The target is a bacterial HicB family antitoxin from a toxin-antitoxin system.

Target sequence: MKDVMFYKDFIGSIHYSTEDEIFFGKIEGIDDLVSFEGSSVEELKASFHEAVEDYLELCKLNQKEPQKAYKGNFNIRISPELHKQAVREATVKGISLNQFVESAIKEKVSASKNN

Starting antibody Fv, numbered sequentially along each chain: VH: EVQLVESGGGLVQPGGSLRLSCAASGFTLNPGLTNWVRQAPGKGLEWVGEIIIFDGVVTTHYAESVKGRFTISRDDSKNSLYLQMNSLKTEDTAVYYCARGGLGGPGGYGRRRRFKPWGQGTTVTVSS VL: DIVMTQTPLSLSVTPGQPASISCKSSQSLVDDDGFNFFNWVLQKPGQSPQRLIYEASNRASGVPDRFSGSGSGTDFTLKISRVEAEDVGVYYCMQSRNGRTFGQGTKLEIK

Computed backbone of the complex, before any changes:
């Protein structure tokens, strides 16, 4: 598990430098390198939020859509048996493997929200 | 040190030209948003213009008071921006600052220890 | 051109007392997403300016929580709940929706 912060659909990483005695991180999942730092958790959060808002303003000034941390594409590794079962279930239902996996993730995410 | 340093100020006659530099150290100006802001003696802050380097595109905008006379440019090899000032007027007398991001914020491109998003300023005097 | 009008232009405040600065924009600074292109900037004596508040109400990193911003669209306010000696300087509002424009500045002094 990694420690992360969330703000307005952005993810910020959290690291600590013992040599510099500072917290630091960057915005994940965008092409630009956007980093932030703080000497306390409060300062780090404020720096992360400020970095996100400055990025969003830059997007607006350039009439560009902001990049999001999640683009909906990812790679997974599952057991060969589970892979076979997923293909068979998708085939029986007349949908693609991608559609089957997406529906399974949707169900799992919805169940987590209810807990 | 992570900083911006302005240079190139001086005394110039009305109608003359001058080129200011804004050099970045400790971080890369491209990509990012950088502004030129000036402050006449005893007066408030006045925005001069901006350069935006984002998603492979370079865009500049200028205040009406300087449009057509001032041009912002960059030199990536020197990690520097320039403000070319032509047809100078006495009203252009000021301290000129370069400032990163939304005028004191990171501009989406770095919040690091000891980063000072405004430079110290360079003085331009336009006088006969 | 967007005009930014600050009131008052000068404040003299006893330490520990509150202060309030108003800024009015000649045009709306909020977009359809609710984003306010509005900032507060402080210039302390002998120093370069620094950002205090961005997007109307968010404190910049390192800014004490006694500073707060409010407002949207055309009317904005900066409040200092308890003024301290280090708060002396000139406070500017600034719009960033169409170019950038500063208000005239409000000079804060300790009496």
């Amino acid at each position: 598990m990694k420690d992360v912060m969330f703000y307005k659909d952005f993810i910020g990483s959290i690291h600590y430098s013992t040599e510099d005695e500072i917290f630091f991180g960057k915005i994940e999942g965008i092409d630009d390198l956007v980093s932030f730092e703080g000497s306390s958790v409060e300062e780090l959060k404020a720096s992360f939020h400020e970095a996100v808002e400055d990025y969003l303003e830059l997007c607006k000034l350039n009439q560009k859509e902001p990049q999001k941390a999640y683009k909906g594409n990812f790679n997974i590794r599952i057991s060969p048996e589970l892979h076979k079962q997923a293909v068979r279930e998708a085939t029986v239902k007349g949908i693609s493997l991608n559609q089957f996996v997406e529906s399974a993730i949707k169900e799992k995410v919805s169940a987590s929200k209810n807990n | 040190e992570v900083q911006l340093v302005e240079s190139g100020g001086g005394l110039v006659q009305p109608g003359g030209s001058l080129r200011l530099s804004c050099a970045a150290s400790g971080f890369t100006l491209n990509p990012g948003l950088t502004n030129w802001v000036r402050q006449a003696p005893g007066k408030g802050l006045e925005w001069v213009g901006e350069i935006i380097i984002f998603d492979g595109v370079v865009t500049t905008h200028y205040a009406e008071s300087v449009k057509g006379r001032f041009t912002i440019s960059r030199d990536d090899s020197k990690n520097s921006l320039y403000l070319q000032m032509n047809s100078l007027k006495t009203e252009d007398t000021a301290v000129y600052y370069c400032a990163r991001g939304g005028l004191g914020g990171p501009g989406g491109y770095g919040r690091r220890r000891r980063f000072k998003p405004w430079g110290q300023g360079t003085t331009v005097t336009v006088s006969s | 051109d967007i005009v930014m009008t600050q009131t008052p232009l000068s404040l003299s405040v006893t330490p520990g007392q509150p202060a309030s600065i108003s800024c009015k924009s000649s045009q709306s600074l909020v977009d359809d997403d609710g984003f306010n292109f509005f900032n507060w900037v402080l210039q302390k004596p002998g120093q370069s300016p620094q950002r205090l508040i961005y997007e109307a109400s968010n404190r910049a990193s390192g800014v004490p929580d006694r500073f707060s911003g409010s407002g949207s669209g055309t009317d904005f306010t900066l409040k200092i709940s308890r003024v301290e000696a280090e708060d002396v300087g000139v406070y500017y509002c600034m719009q960033s929706r169409n170019g950038r424009t500063f208000g005239q500045g409000t000079k804060l002094e300790i009496k």

All complexes are modeled, and the binding outcomes drawn from them are predictions, not measurements.

The first design combines heavy-chain Thr59Gln and Gly110Ser and is inferior to the start by the score. Thr59 originally grazes target Asn62, and Gly110 grazes target Leu33 and Ser35. The variant cannot be placed reliably, so its contacts offer no explanation. The start remains the current lead.

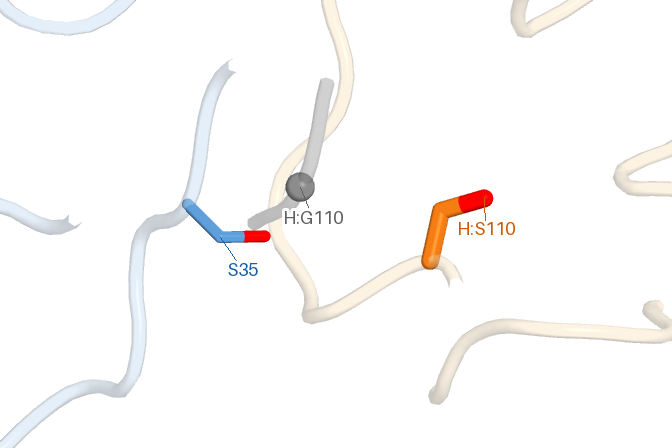
Heavy-chain Gly110Ser is overlaid on the earlier pose near target Ser35, with the old residue gray, the new one orange and the target blue. These views use one predicted model apiece and draw its polar contacts as dashes; the text counts only contacts that most of the models share.

Heavy-chain Ile52Phe with Pro106Asn scores about level with the current lead and is not kept. Phe52 turns light contact with target Leu58 and Asn62 into packing, while Asn106 trades proline's packing on target Glu50, Ala51 and Asp54 for a hydrogen bond to Ser47. Heavy-chain Phe54 comes off target Tyr55, Leu58 and Cys59, so gains and losses may cancel.

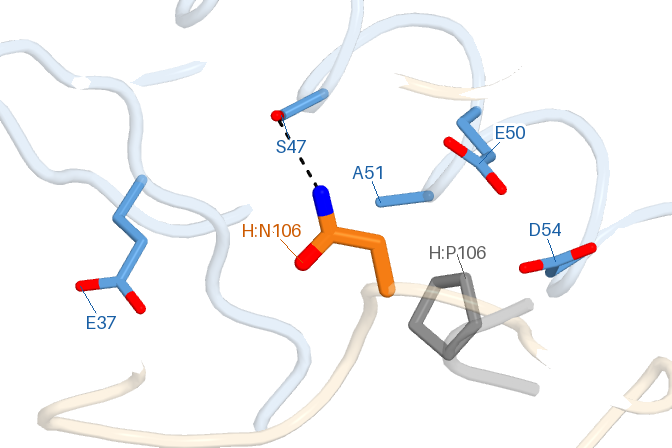
Heavy-chain Pro106Asn is shown with target Ser47, Glu50, Ala51 and Asp54.

With heavy-chain Val57Asp and Arg111Pro, the design is superior by the score and becomes the current lead. Val57 in CDR-H2 has no consistent partner, whereas aspartate forms a salt bridge with target Lys64. Position 111 in CDR-H3 only skims the target either way. The added charge pair is a plausible cause, though neither substitution is tested alone.

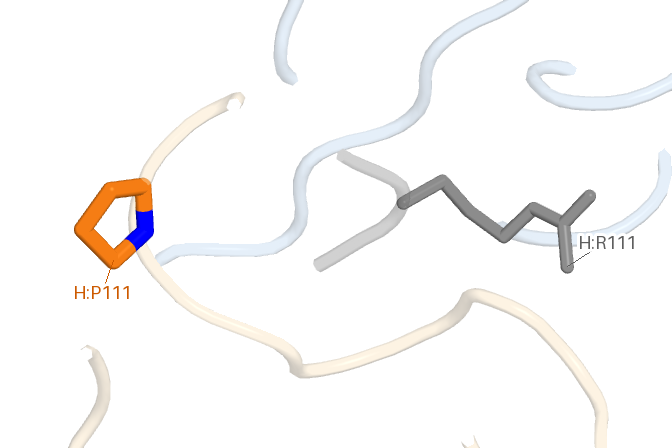
Heavy-chain Arg111Pro is overlaid on the new pose, with no target residue close enough to draw.

Adding heavy-chain Leu33Ile and Arg112Gly also gives a superior score, and both carry forward. Either residue at CDR-H1 position 33 rests against target Leu58. Removing Arg112 gives up its salt bridge to target Asp20 and packing on Phe24, but heavy-chain Arg114 now lies against target Asp20 and pairs with Glu37. Glycine may let CDR-H3 settle more favorably, even though heavy-chain Pro106 and Gly110 lose contacts with target Glu50 and Ser35, respectively.

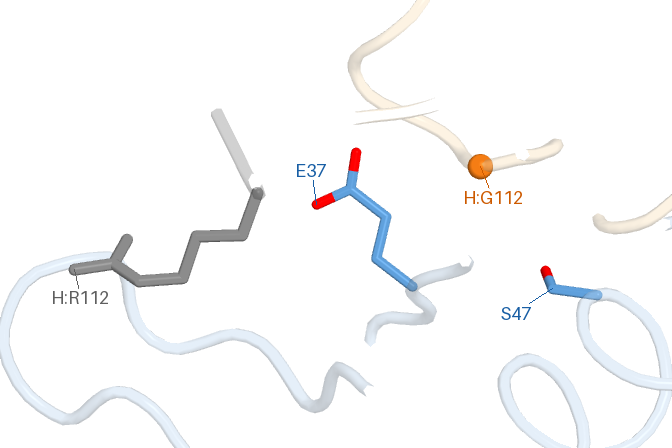
Heavy-chain Arg112Gly is overlaid on the new pose with target Glu37 and Ser47.

Heavy-chain Ile52Phe, now paired with Gly108Asn, is far inferior by the score. Phe52 presses on target Leu61, whereas isoleucine brushes Leu58 and Asn62. Position 108 stays in marginal contact around target Ser35. CDR-H3 gains backbone hydrogen bonds while its Arg114 loses packing on target Glu37, which hardly explains the drop. Since Phe52 appears earlier in a neutral design, the loop may need glycine's flexibility at 108.

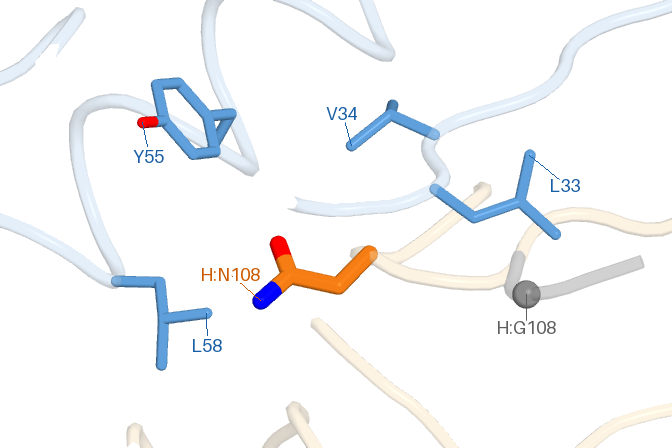
Heavy-chain Gly108Asn is overlaid on the new pose with target Leu33, Val34, Tyr55 and Leu58.

The score rates heavy-chain Pro111Gly with light-chain Phe35Tyr inferior. In the current lead, Pro111 sits against target Ser47, Glu50 and Ala51, and glycine leaves only glancing contacts. Tyr35 keeps the ring's packing on target Glu57 and Lys60 and adds a hydrogen bond to Glu57. Losing proline's packing and rigidity seems the likelier cost.

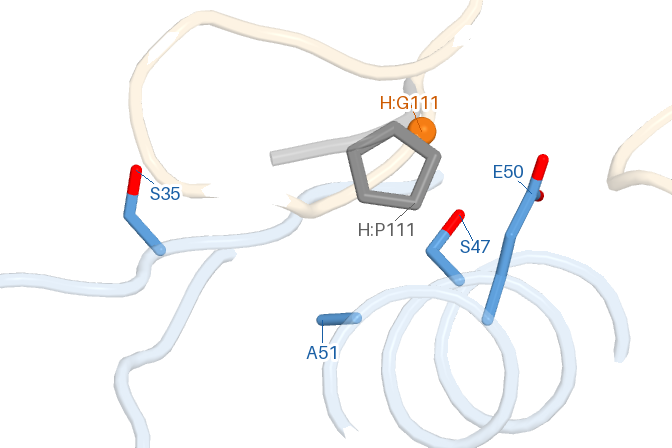
Heavy-chain Pro111Gly appears with target Ser35, Ser47, Glu50 and Ala51.

Heavy-chain Tyr109Trp and light-chain Arg97Gly leave the score essentially unchanged, so the current lead stands. Trp109 loses tyrosine's faint contact with target Val34, and position 97 remains at the fringe of target Leu61. Heavy-chain Arg114 also stops packing on target Glu37. Both substituted side chains appear peripheral.

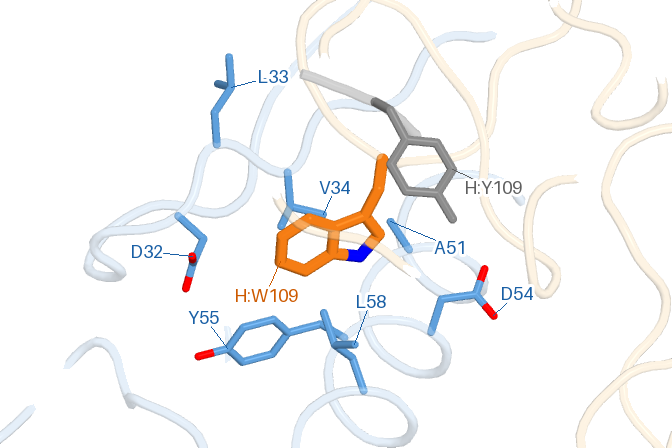
Heavy-chain Tyr109Trp is shown with target residues including Leu33, Val34 and Tyr55.

A design with heavy-chain Leu103Phe and light-chain Phe35Tyr roughly ties the current lead and is set aside. Leu103 nestles against target Val34, Asp54, Tyr55 and Leu58, while the bulkier phenylalanine finds no lasting contact. Tyr35 again hydrogen-bonds to target Glu57. That bond may offset the loss, or the leucine may matter less than its contacts suggest.

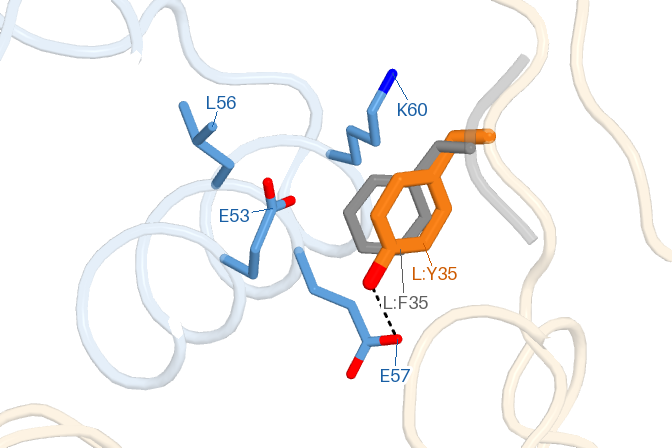
Light-chain Phe35Tyr appears with target Glu53, Leu56, Glu57 and Lys60.

Light-chain Phe35Leu plus Ala60Val is far inferior by the score. In the current lead, Phe35 lies on target Glu57 and Lys60, and Ala60 just reaches target Glu50. The variant has no dependable pose, so it is unclear whether losing the ring or enlarging position 60 is responsible.

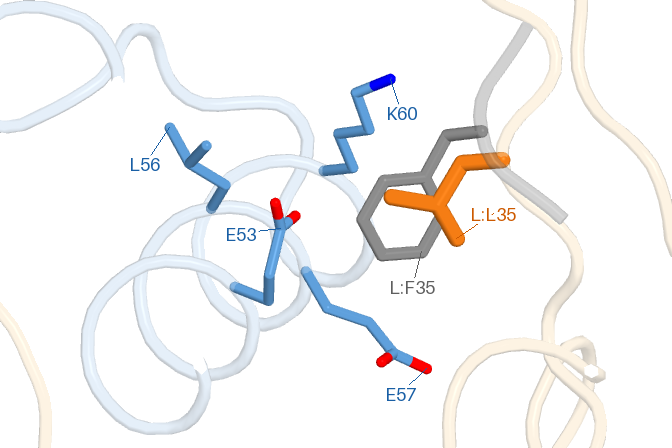
Light-chain Phe35Leu is shown with target Glu53, Leu56, Glu57 and Lys60.

Heavy-chain Pro31Phe and Gly107Tyr yield a design that is superior by the score and takes over as the current lead. Pro31 packs only against target Asp32, but phenylalanine also reaches Val34 and Leu58. Position 107 exchanges a slight touch on target Leu33 for one on Ser35. Covering more hydrophobic surface from CDR-H1 plausibly helps, although Tyr107 may contribute too.

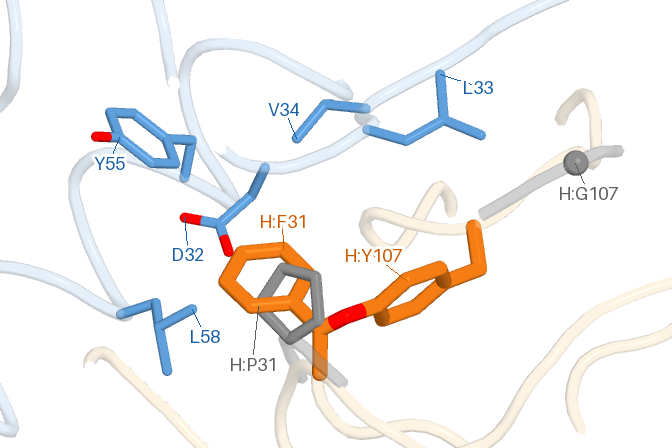
Heavy-chain Pro31Phe and Gly107Tyr appear with target Asp32, Leu33, Val34, Tyr55 and Leu58.

Combining heavy-chain Gly112Val with light-chain Tyr54Thr gives a greatly inferior score. Unlike glycine, Val112 packs against target Phe24 and Glu37. Thr54, however, loses the framework tyrosine's packing on target Glu50 and Glu53 and its hydrogen bond to the Glu50 backbone. Light-chain Ser61 also loses its bond to target Ser47. These losses, or a stiffer CDR-H3, may outweigh the contacts gained.

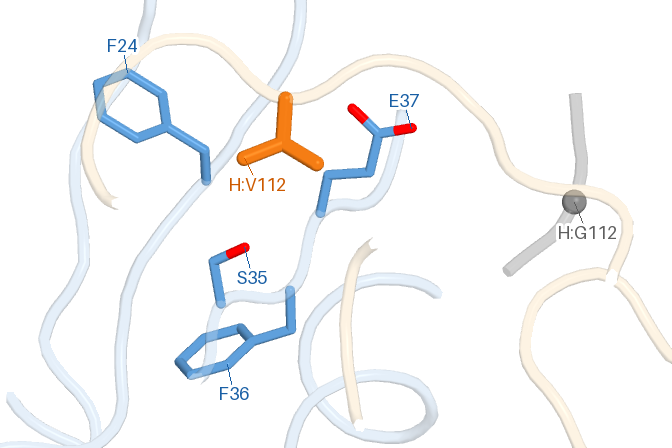
Heavy-chain Gly112Val is overlaid on the new pose with target Phe24, Ser35, Phe36 and Glu37.

Heavy-chain Tyr107Phe with light-chain Asp31Arg is far inferior by the score. The pose changes, and position 107 loses its faint contact with target Ser35. Asp31's salt bridge to target Lys60 gives way to arginine hydrogen bonds with the Lys60 and Leu61 backbone and packing on Gln63. Reversing the charge beside a lysine is a likely penalty.

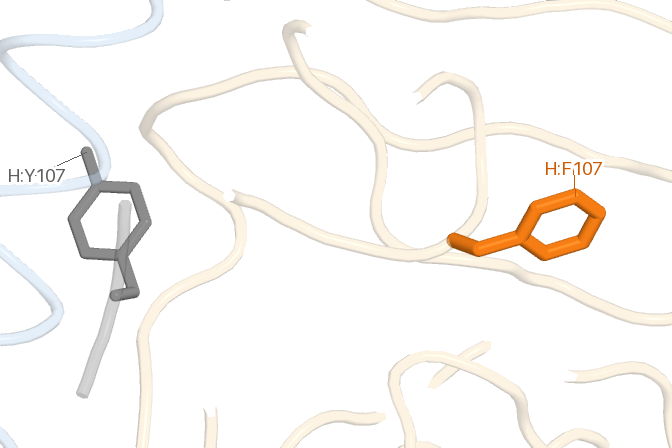
Heavy-chain Tyr107Phe is overlaid on the new pose, with no target residue within drawing range.

When heavy-chain Tyr107Phe accompanies light-chain Glu55Tyr, the score is again far inferior. Glu55 sits near the like charge of target Glu53, so replacing it might be expected to help, but no trustworthy pose emerges to explain the result. Tyr107Phe is common to this design and the previous one, so the hydroxyl may matter despite Tyr107's sparse contact.

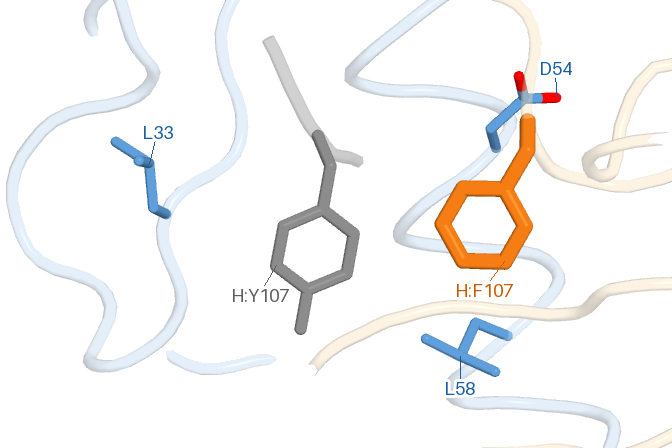
Heavy-chain Tyr107Phe is overlaid on the earlier pose with target Leu33, Asp54 and Leu58.

Heavy-chain Phe54Trp and light-chain Phe37Arg make a design far inferior to the current lead by the score. Trp54 retains packing on target Tyr55, Leu58, Cys59, Asn62 and Lys64 and adds a hydrogen bond to Asp32. Arg37 gives up phenylalanine's packing on target Glu57, Lys60 and Leu61. Light-chain Phe35 also leaves target Glu57, and heavy-chain Arg114 loses a salt bridge to target Asp20. Disrupting the CDR-L1 aromatic pair is the more apparent cause, though it is not isolated.

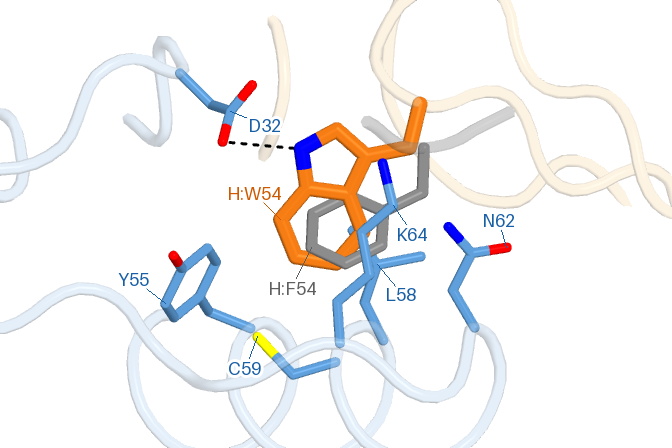
Heavy-chain Phe54Trp appears with target Asp32, Tyr55, Leu58, Cys59, Asn62 and Lys64.

The best design overall carries heavy-chain Pro31Phe, Leu33Ile, Val57Asp, Gly107Tyr, Arg111Pro and Arg112Gly, with the light chain unchanged. It is far superior to the start by the score, and its interface is predicted with moderate confidence.

Final sequence: VH: EVQLVESGGGLVQPGGSLRLSCAASGFTLNFGITNWVRQAPGKGLEWVGEIIIFDGDVTTHYAESVKGRFTISRDDSKNSLYLQMNSLKTEDTAVYYCARGGLGGPYGYGPGRRFKPWGQGTTVTVSS VL: DIVMTQTPLSLSVTPGQPASISCKSSQSLVDDDGFNFFNWVLQKPGQSPQRLIYEASNRASGVPDRFSGSGSGTDFTLKISRVEAEDVGVYYCMQSRNGRTFGQGTKLEIK

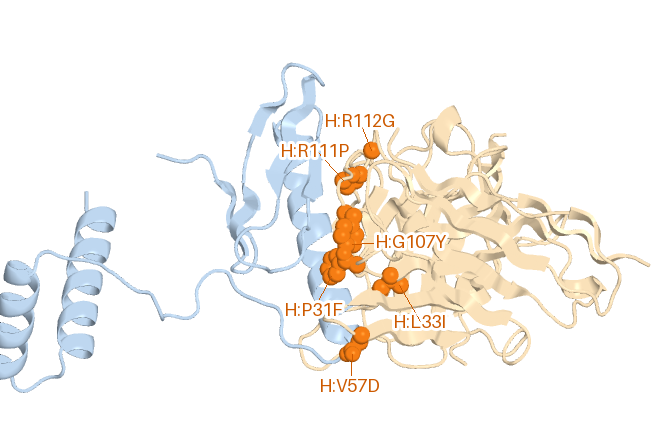
The final complex shows the target in pale blue and the binder in pale orange, with side chains that differ from the start as orange spheres.

The predictions favor a binder that covers the target helix from Glu43 to Asn62 with hydrophobic side chains and matches the surrounding charges. Heavy-chain Phe31, Ile33 and Phe54 gather around target Leu58. Light-chain Phe35 and Phe37 lay rings along target Glu57 and Lys60, while light-chain Tyr54 covers target Glu50 and Glu53. Acidic residues suit the target's lysines, with heavy-chain Asp55 and Asp57 at Lys64 and light-chain Asp31 and Asp33 at Lys60. Arginines suit its acids, with light-chain Arg51 at Glu50 and Asp54, and heavy-chain Arg113 and Arg114 at Glu43 and Asp20. Light-chain Ser61 and Ser96 add hydrogen bonds to target Ser47 and Glu57.

In CDR-H3, the predictions favor Tyr107, Gly108, Pro111 and Gly112, possibly for loop shape. Because substitutions come in pairs, single-position preferences remain inferences. The clearest things to avoid are removing the aromatic rings at light-chain positions 35, 37 and 54 and placing positive charge beside target Lys60.